The target was 4-oxalocrotonate tautomerase, a bacterial enzyme, and the binder was a 126-residue nanobody. Structures and binding effects here were model predictions, and experiments might show something different.

Target sequence: MAQVKIYGIDTHLDLIKEQLSDVIHDCVVEALQFPEDKKFHRFFPMKKENMFYPENRSQAYTIIEIMMMEGRTVQTKKRLIQLLFERIRKELRIQAIDIEIVMQEAPAYQFGFRGMAGDEMLLDYKVVI

Starting nanobody: QVQLVESGGGLVQAGGSLRLSCAASGRYFSKYAVGWFRQAPGKEREIVGAITSSGDSTYYADSVRGRVTISRDYAQNTVYLQMNSLKPEDTAVYYCAAFFDIYNRILVDPSEYSYWGQGTQVTVSS

Predicted starting complex, target first:
Amino acid sequence: MAQVKIYGIDTHLDLIKEQLSDVIHDCVVEALQFPEDKKFHRFFPMKKENMFYPENRSQAYTIIEIMMMEGRTVQTKKRLIQLLFERIRKELRIQAIDIEIVMQEAPAYQFGFRGMAGDEMLLDYKVVI
Amino acid sequence: QVQLVESGGGLVQAGGSLRLSCAASGRYFSKYAVGWFRQAPGKEREIVGAITSSGDSTYYADSVRGRVTISRDYAQNTVYLQMNSLKPEDTAVYYCAAFFDIYNRILVDPSEYSYWGQGTQVTVSS
């Protein structure tokens, strides 16, 4: 299970959200061996006056929060972070200084989907990698 | 995310014409600006011309100005480079390239382009 929230300035984020969603999901699929059909993204375009950040950020400033089940190695998670910076820069020309990534993990039993707790379910993808 | 395939290259006599095509696959190609670049042996890759994602602005390098025209067909996901009055110095591998164009702008630096075709050879005989 990977639940993604994306925050940014509305005048920029609204222009790129479909492309950015695809880029993020491709990175998650590649780095976590995640199923291609399991995209769960929510976009939060915000007025500029509601965002506070250092002067060296631009209107492209974007925050990506990823909530996922525990079990991946530190190396796998760092790989995902690096892939996100690389692919977002290449495909959307957003520089690394404008991207913030936060990963949050919880045990499988703290996730509920398809009417079950996450540890009661047979998953069709690997979590321990 | 975007794949580009050039076609239309070949051998042509000086003074002749060629039309190069850049066919795109992938989602959202209409939101991409496209540039045509060329590279002769032993030389750096240089811009030939570019067109914005909206198609409302074009740019042409001085070495080809007046002899080339860039157009795009959104229904076919294709961008064209019409080259006329060809000269032997136009001999090069021609590449199309694209970047996701949020601000509807022209970029001339090859490092700004995210996706590249494999190239098509143009040879102009004297």

The site on the target was mostly helical. One stretch ran through H12, L15, I16, E18, Q19, D22 and D26, another through R87, K90, E91 and L92, and loops contributed Q59 and R93. The nanobody approached it with its CDR1 and CDR3 loops. Numbering was sequential along each chain, with no antibody scheme applied. Each step was made on the template, meaning the best design so far, and compared with it.

## Step 1: Y32R + S114G

Y32R + S114G was predicted to bind less well than the template. In the starting design, CDR1 residue Y32 hydrogen-bonded to target Q19, while CDR3 residue S114 lay against target K90 and hydrogen-bonded to its backbone. Glycine has no hydroxyl for such a bond, and arginine adds a long, charged side chain. The variant could not be placed reliably on the target, so the cause remained open. Both substitutions were dropped.

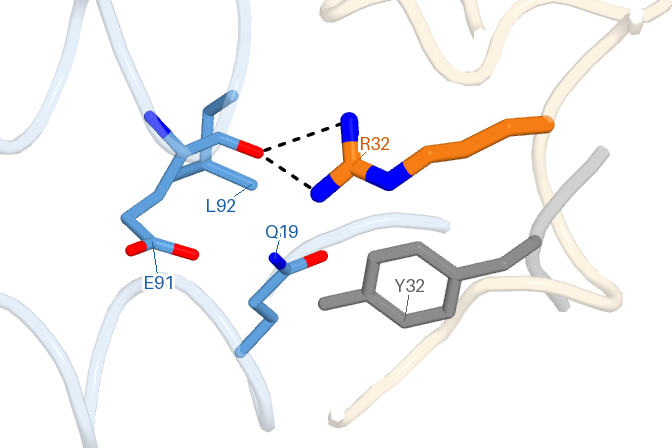
Y32R near target Q19, E91 and L92, with the old side chain in gray, the new one in orange and target residues in blue. Throughout, dashed lines are the polar contacts of just the one model drawn; the text counts only contacts that most of the models share.

## Step 2: S114R + Y115L

For this binder, S114R + Y115L was computed to hinder binding. In CDR3, S114 had bonded to the backbone of target K90, and Y115 had touched and hydrogen-bonded to target E91. Arginine may have been unwelcome beside the positive K90, and leucine offers a smaller, nonaromatic surface. With no dependable model of the complex, neither idea could be checked. The template stayed.

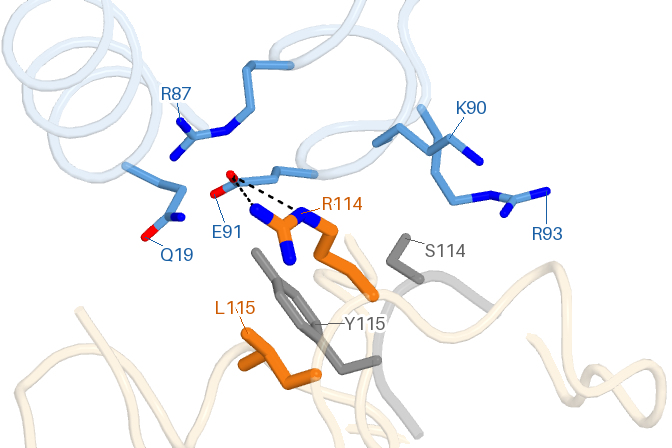
S114R + Y115L with target Q19, R87, K90, E91 and R93.

## Step 3: K31M + Y103F

K31M + Y103F came out as a predicted regression. Both original residues were marginal: K31 in CDR1 grazed target L15 and E18, and Y103 in CDR3 grazed H12 and Q59. The substitutions removed a charge and a hydroxyl, so polar groups may have mattered at these edges. Such faint contacts explained little, however, and the variant's placement was uncertain. It was set aside.

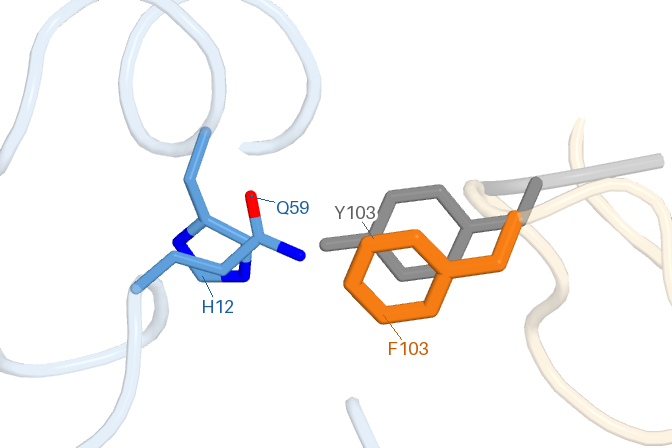
Y103F beside target H12 and Q59.

## Step 4: E112D + Y115N

In this binder, E112D + Y115N reduced modelled binding. CDR3 residue E112 had held target R93 through a salt bridge and a backbone hydrogen bond. Aspartate keeps the charge but reaches one carbon less far, while asparagine gives up the ring that Y115 laid against target E91. Either could have cost contact, though no trustworthy arrangement emerged to show it. Neither was kept.

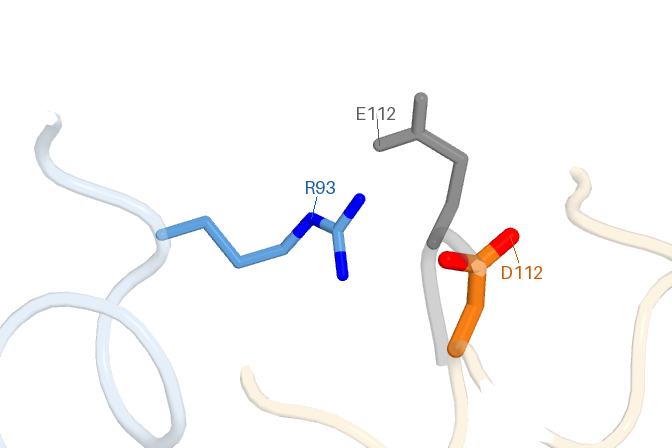
E112D beside target R93.

## Step 5: Y28H + F99P

Y28H + F99P weakened predicted affinity for the target. Y28 in CDR1 had rested on target E18 and Q19, and F99 in CDR3 on R93. Histidine is a smaller ring, and proline both removes an aromatic face and constrains the backbone. Lost packing or a distorted loop was plausible, but the variant's position on the target was unresolved. The starting design remained the template.

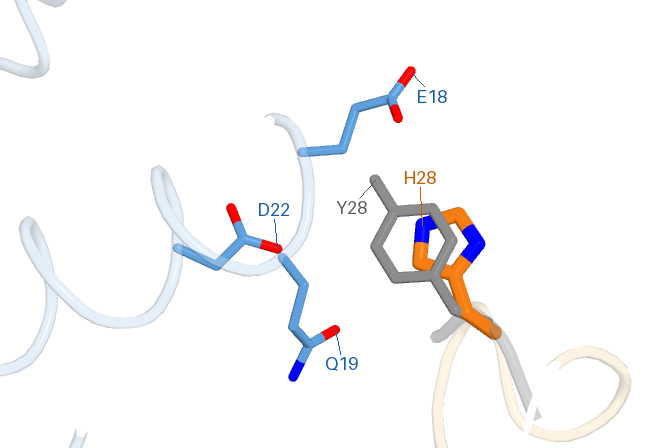
Y28H near target E18, Q19 and D22, with the variant laid onto the earlier design's pose.

## Step 6: K31R + F99Y

K31R + F99Y was expected to bind better than the template. Where K31 had only brushed the target, R31 hydrogen-bonded to the backbone of L15 and to Q19, a role suited to arginine's several donor groups. Y99 lay against target R93 as F99 had. Elsewhere, binder R27 gained packing with D22, Y103 gained it with L15, and binder R105 no longer sat close to the like-charged R93. The new bonds offered a reasonable explanation, but the two substitutions were not separated. The pair became the template.

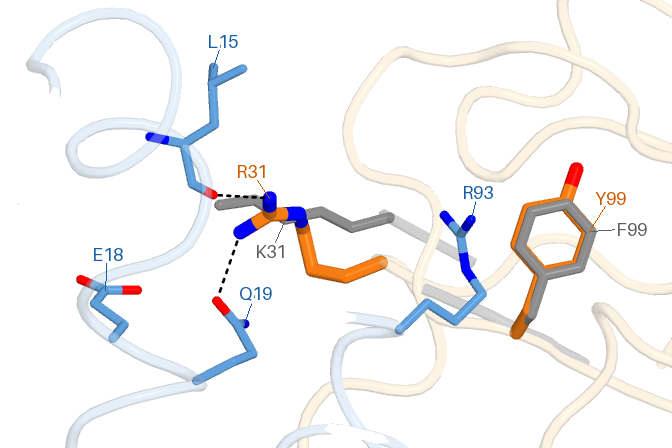
K31R + F99Y with target L15, E18, Q19 and R93.

## Step 7: R27F + F100L

R27F + F100L was predicted to hinder binding severely. R27 in CDR1 had formed salt bridges with target D22 and D26, which phenylalanine cannot make. F100 in CDR3 had nestled against target Q19 and L92, and leucine lacks its broad, flat ring. Two well-matched side chains changed at once, and no credible complex was obtained to apportion the loss. The template was unchanged.

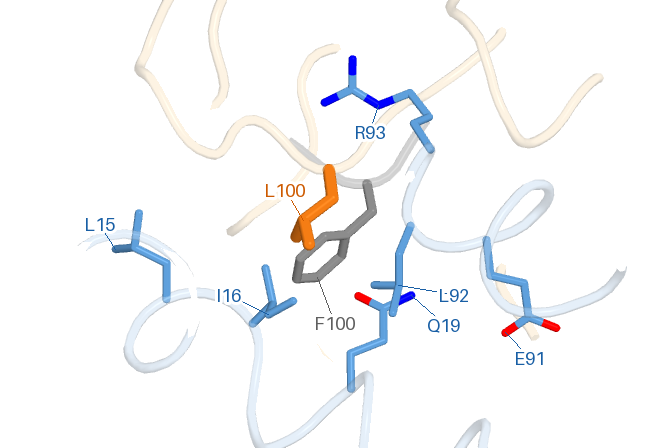
F100L among target L15, I16, Q19, E91, L92 and R93.

## Step 8: R31K + F100Y

R31K + F100Y was a large computed regression. Returning to lysine removed the arginine that had bonded to target L15 and Q19. Tyrosine kept the ring of F100 but added a hydroxyl near target Q19 and L92, which could be costly if buried without a partner. This remained an inference, since the variant did not dock convincingly. Both substitutions were discarded.

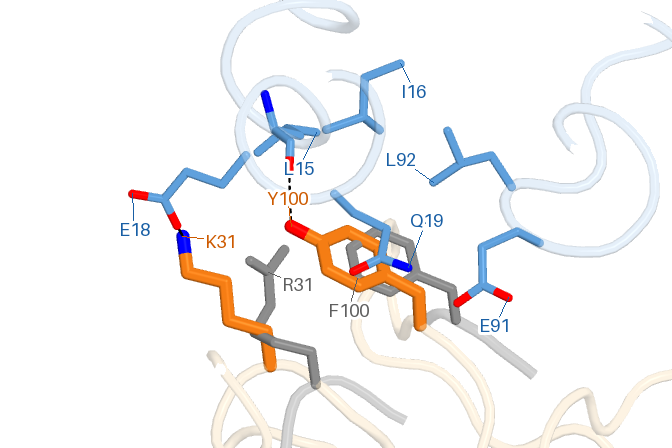
R31K + F100Y with target L15, I16, E18, Q19, E91 and L92.

## Step 9: Y103H

Y103H reduced the expected binding. In this template, Y103 leaned on target L15 and hydrogen-bonded to Q59. Histidine can also form hydrogen bonds, but it is shorter and less hydrophobic, so it may have been unable to serve both partners. The binding geometry was too uncertain to confirm that. Tyrosine stayed.

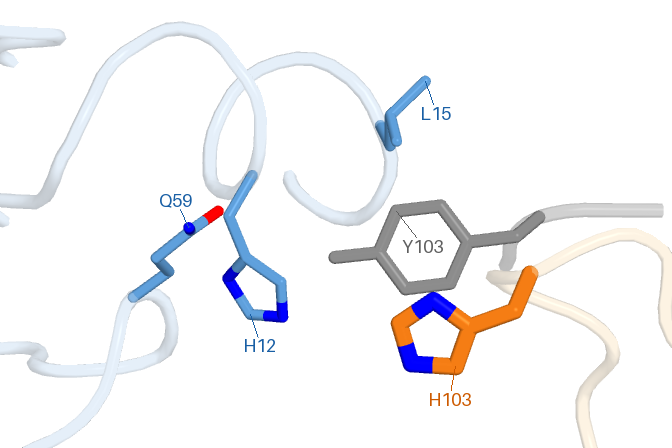
Y103H near target H12, L15 and Q59.

## Step 10: F100W + I102V

F100W + I102V sharply weakened predicted affinity. These CDR3 residues covered the site's hydrophobic patch, with F100 against target Q19 and L92, and I102 against L15 and I16. Tryptophan added bulk at one position while valine removed a carbon at the other. A poorer shape match seemed likely, although no reliable bound arrangement was found. The pair was not carried forward.

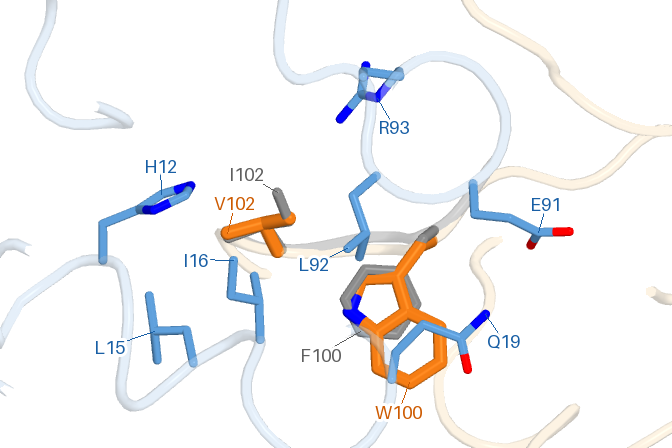
F100W + I102V with target H12, L15, I16, Q19, E91, L92 and R93.

## Step 11: S54N

S54N was predicted to bind about as well as the template. Neither serine nor asparagine at this CDR2 position made lasting contact with the target, consistent with an exchange of small polar residues away from the interface. The template kept S54.

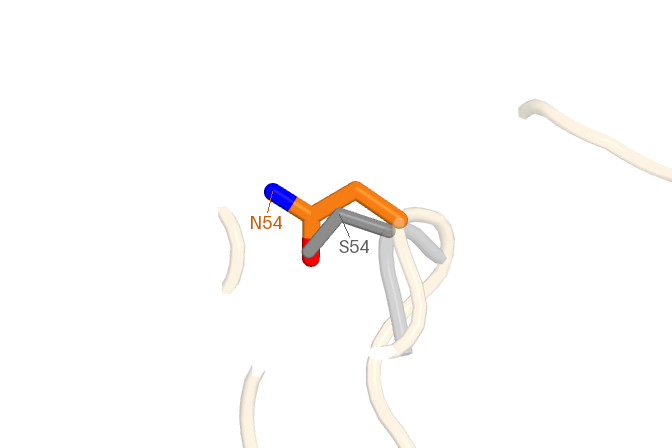
S54N, with no target residue close enough to be drawn.

## Step 12: I102L

For this binder, I102L was computed to help binding greatly. L102 touched the same target residues as I102 had, L15 and I16. The two side chains are isomers, but leucine branches one carbon farther from the backbone, which may have fitted this patch better.

Nearby, binder F100 gained packing with R93, and Y32 moved its hydrogen bond with E91 to that residue's backbone. Y103 lost its packing with L15, and Y115 its hydrogen bond to E91. These exchanges did not explain the size of the gain, but it belonged to this single substitution, which entered the template.

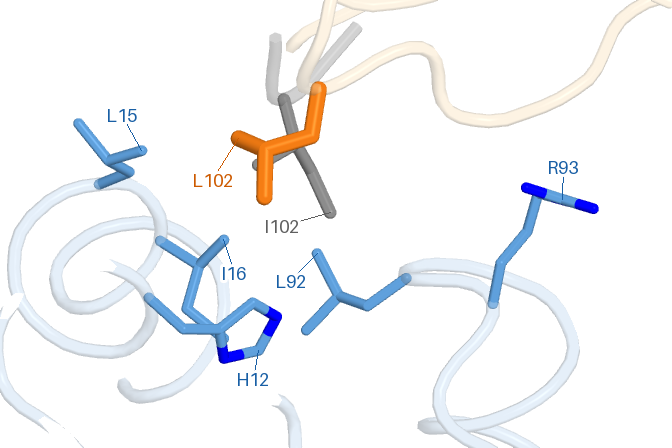
I102L among target H12, L15, I16, L92 and R93.

## Step 13: Y32N + N104Q

Y32N + N104Q was a modelled improvement on the template. Y32 had hydrogen-bonded to target Q19 and the backbone of E91, whereas N32 made no persistent contact. CDR3 position 104 had none before or after. The only addition was packing between the binder's framework residue Q1 and target E91. The contacts did not account for the result, though they suggested that the bonds from Y32 were dispensable. Both substitutions were carried forward.

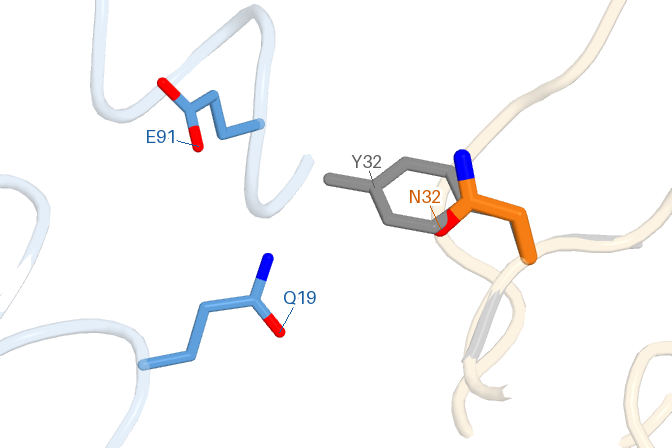
Y32N near target Q19 and E91.

## Step 14: F100V + L107E

In this binder, F100V + L107E greatly reduced predicted binding. F100 had by now spanned target I16, Q19, E91, L92 and R93. V100 retained only packing with L92, along with a backbone hydrogen bond to R93. In CDR3, E107 formed a salt bridge with R93, which L107 had merely skimmed.

Binder Y28 and Y103 gained packing with E18 and L15, respectively, but R27 lost its packing with D22 and its bridge to D26, and R31 its bond to L15. The new charge pair apparently could not offset the missing ring and the loosened CDR1. The template stood.

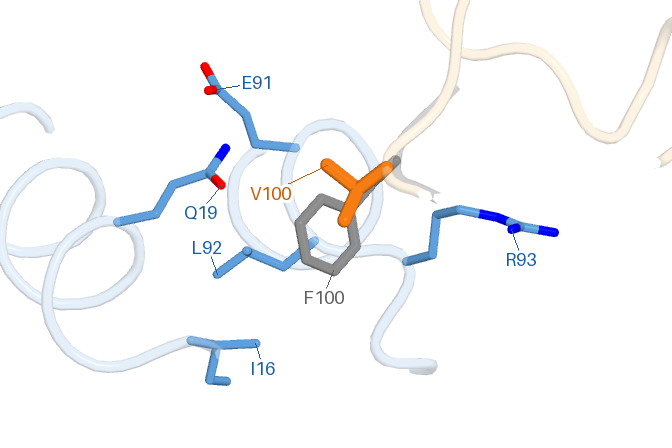
F100V among target I16, Q19, E91, L92 and R93.

## Step 15: Y115D

Y115D markedly weakened computed affinity. Y115 had lain against target K90, and D115 formed a salt bridge with it instead, while neighbouring S114 lost its hydrogen bond to the K90 backbone. An exposed charge pair often yields little because water competes for both partners, and aspartate may also have sat poorly near target E91. Tyrosine was retained.

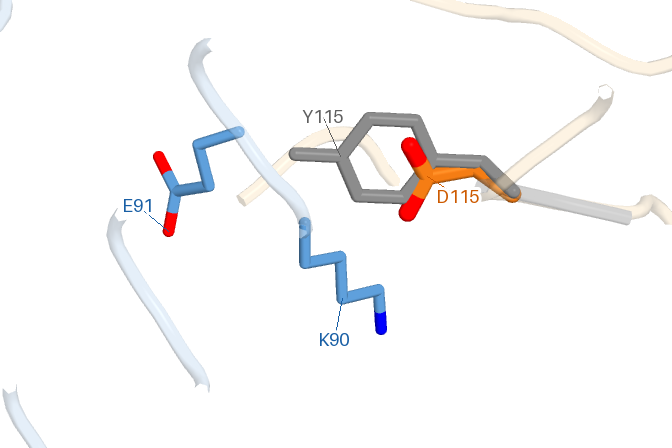
Y115D beside target K90 and E91.

## Step 16: Y99F + L102V

Y99F + L102V was predicted to bind far less well than the template. F99 still rested on target R93, but V102 reached only L15, whereas L102 had also reached I16. Binder F100 lost its packing with R93 and Q1 with E91, although R31 regained a hydrogen bond to Q19. The shorter valine was the more evident suspect, without being isolated. Neither substitution was adopted.

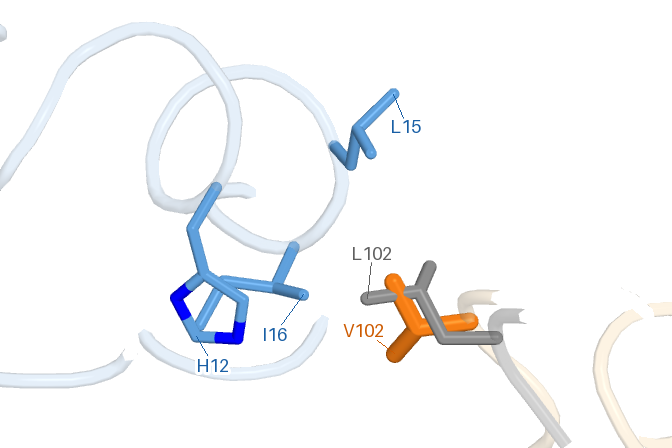
L102V near target H12, L15 and I16.

## Step 17: L107Y

L107Y was binding-neutral in the prediction. The tyrosine settled against target R93, where leucine had made only glancing contact. R93 was already engaged by binder Y99, F100 and E112, so another partner may have added little. The template kept L107.

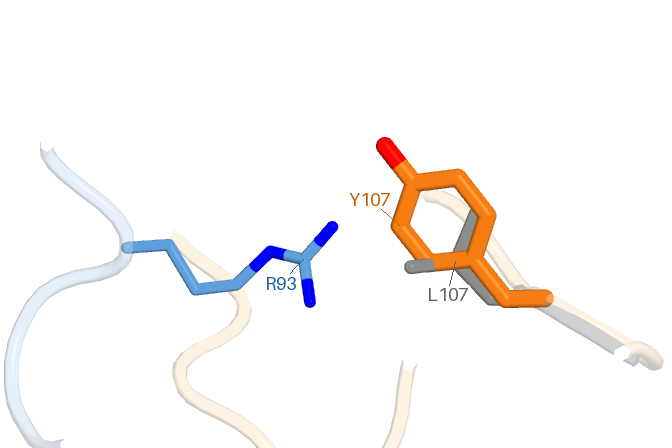
L107Y beside target R93.

## Step 18: Y99F + F100W

Y99F + F100W was a steep predicted regression. Position 99 again kept its contact with target R93. W100 touched Q19, L92 and R93 but lost the contacts F100 had made with I16 and E91, suggesting that the larger ring fitted less well. A contribution from the missing Y99 hydroxyl could not be excluded. The template was left as it was.

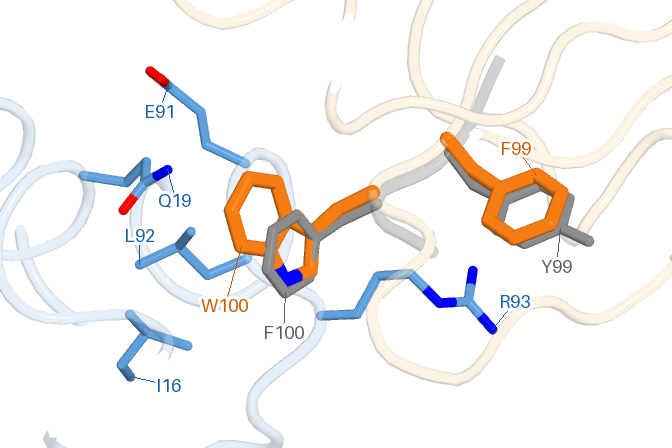
Y99F + F100W with target I16, Q19, E91, L92 and R93.

## Final design and the site's preferences

The best design was the template from step 13, carrying K31R + Y32N + F99Y + I102L + N104Q. It was predicted to bind far better than the starting nanobody, with a confidently modelled interface.

Final nanobody: QVQLVESGGGLVQAGGSLRLSCAASGRYFSRNAVGWFRQAPGKEREIVGAITSSGDSTYYADSVRGRVTISRDYAQNTVYLQMNSLKPEDTAVYYCAAYFDLYQRILVDPSEYSYWGQGTQVTVSS

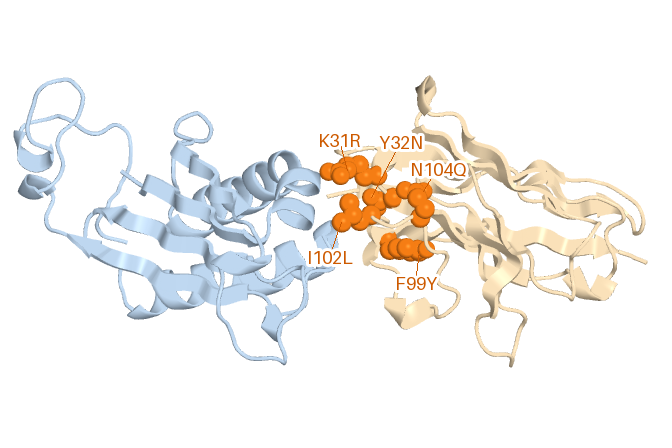
The whole final complex, with the target in pale blue, the binder in pale orange and side chains that differ from the start as orange spheres.

The predictions favored a closely fitted hydrophobic centre in CDR3. Leucine at binder position 102, against target L15 and I16, had the clearest support. Phenylalanine at 100 spanned target I16, Q19 and E91 through R93, and every variant replacing it fared far worse, though each carried a second substitution.

Around that centre, the favored CDR1 had R27 pairing with target D22 and D26, Y28 against Q19 and D22, and R31 bonding to the L15 backbone. In CDR3, Y103 bonded to target Q59, Y99 and E112 flanked R93, and S114 and Y115 held K90, assisted by framework Q1. Position 32 did not need a direct contact, and the changes tried alone at 54 and 107 made little difference.

The predictions argued against resizing the ring at 100 or adding a hydroxyl to it, shortening 102, replacing the tyrosines at 103 and 115, and giving up aromatic packing in exchange for a salt bridge.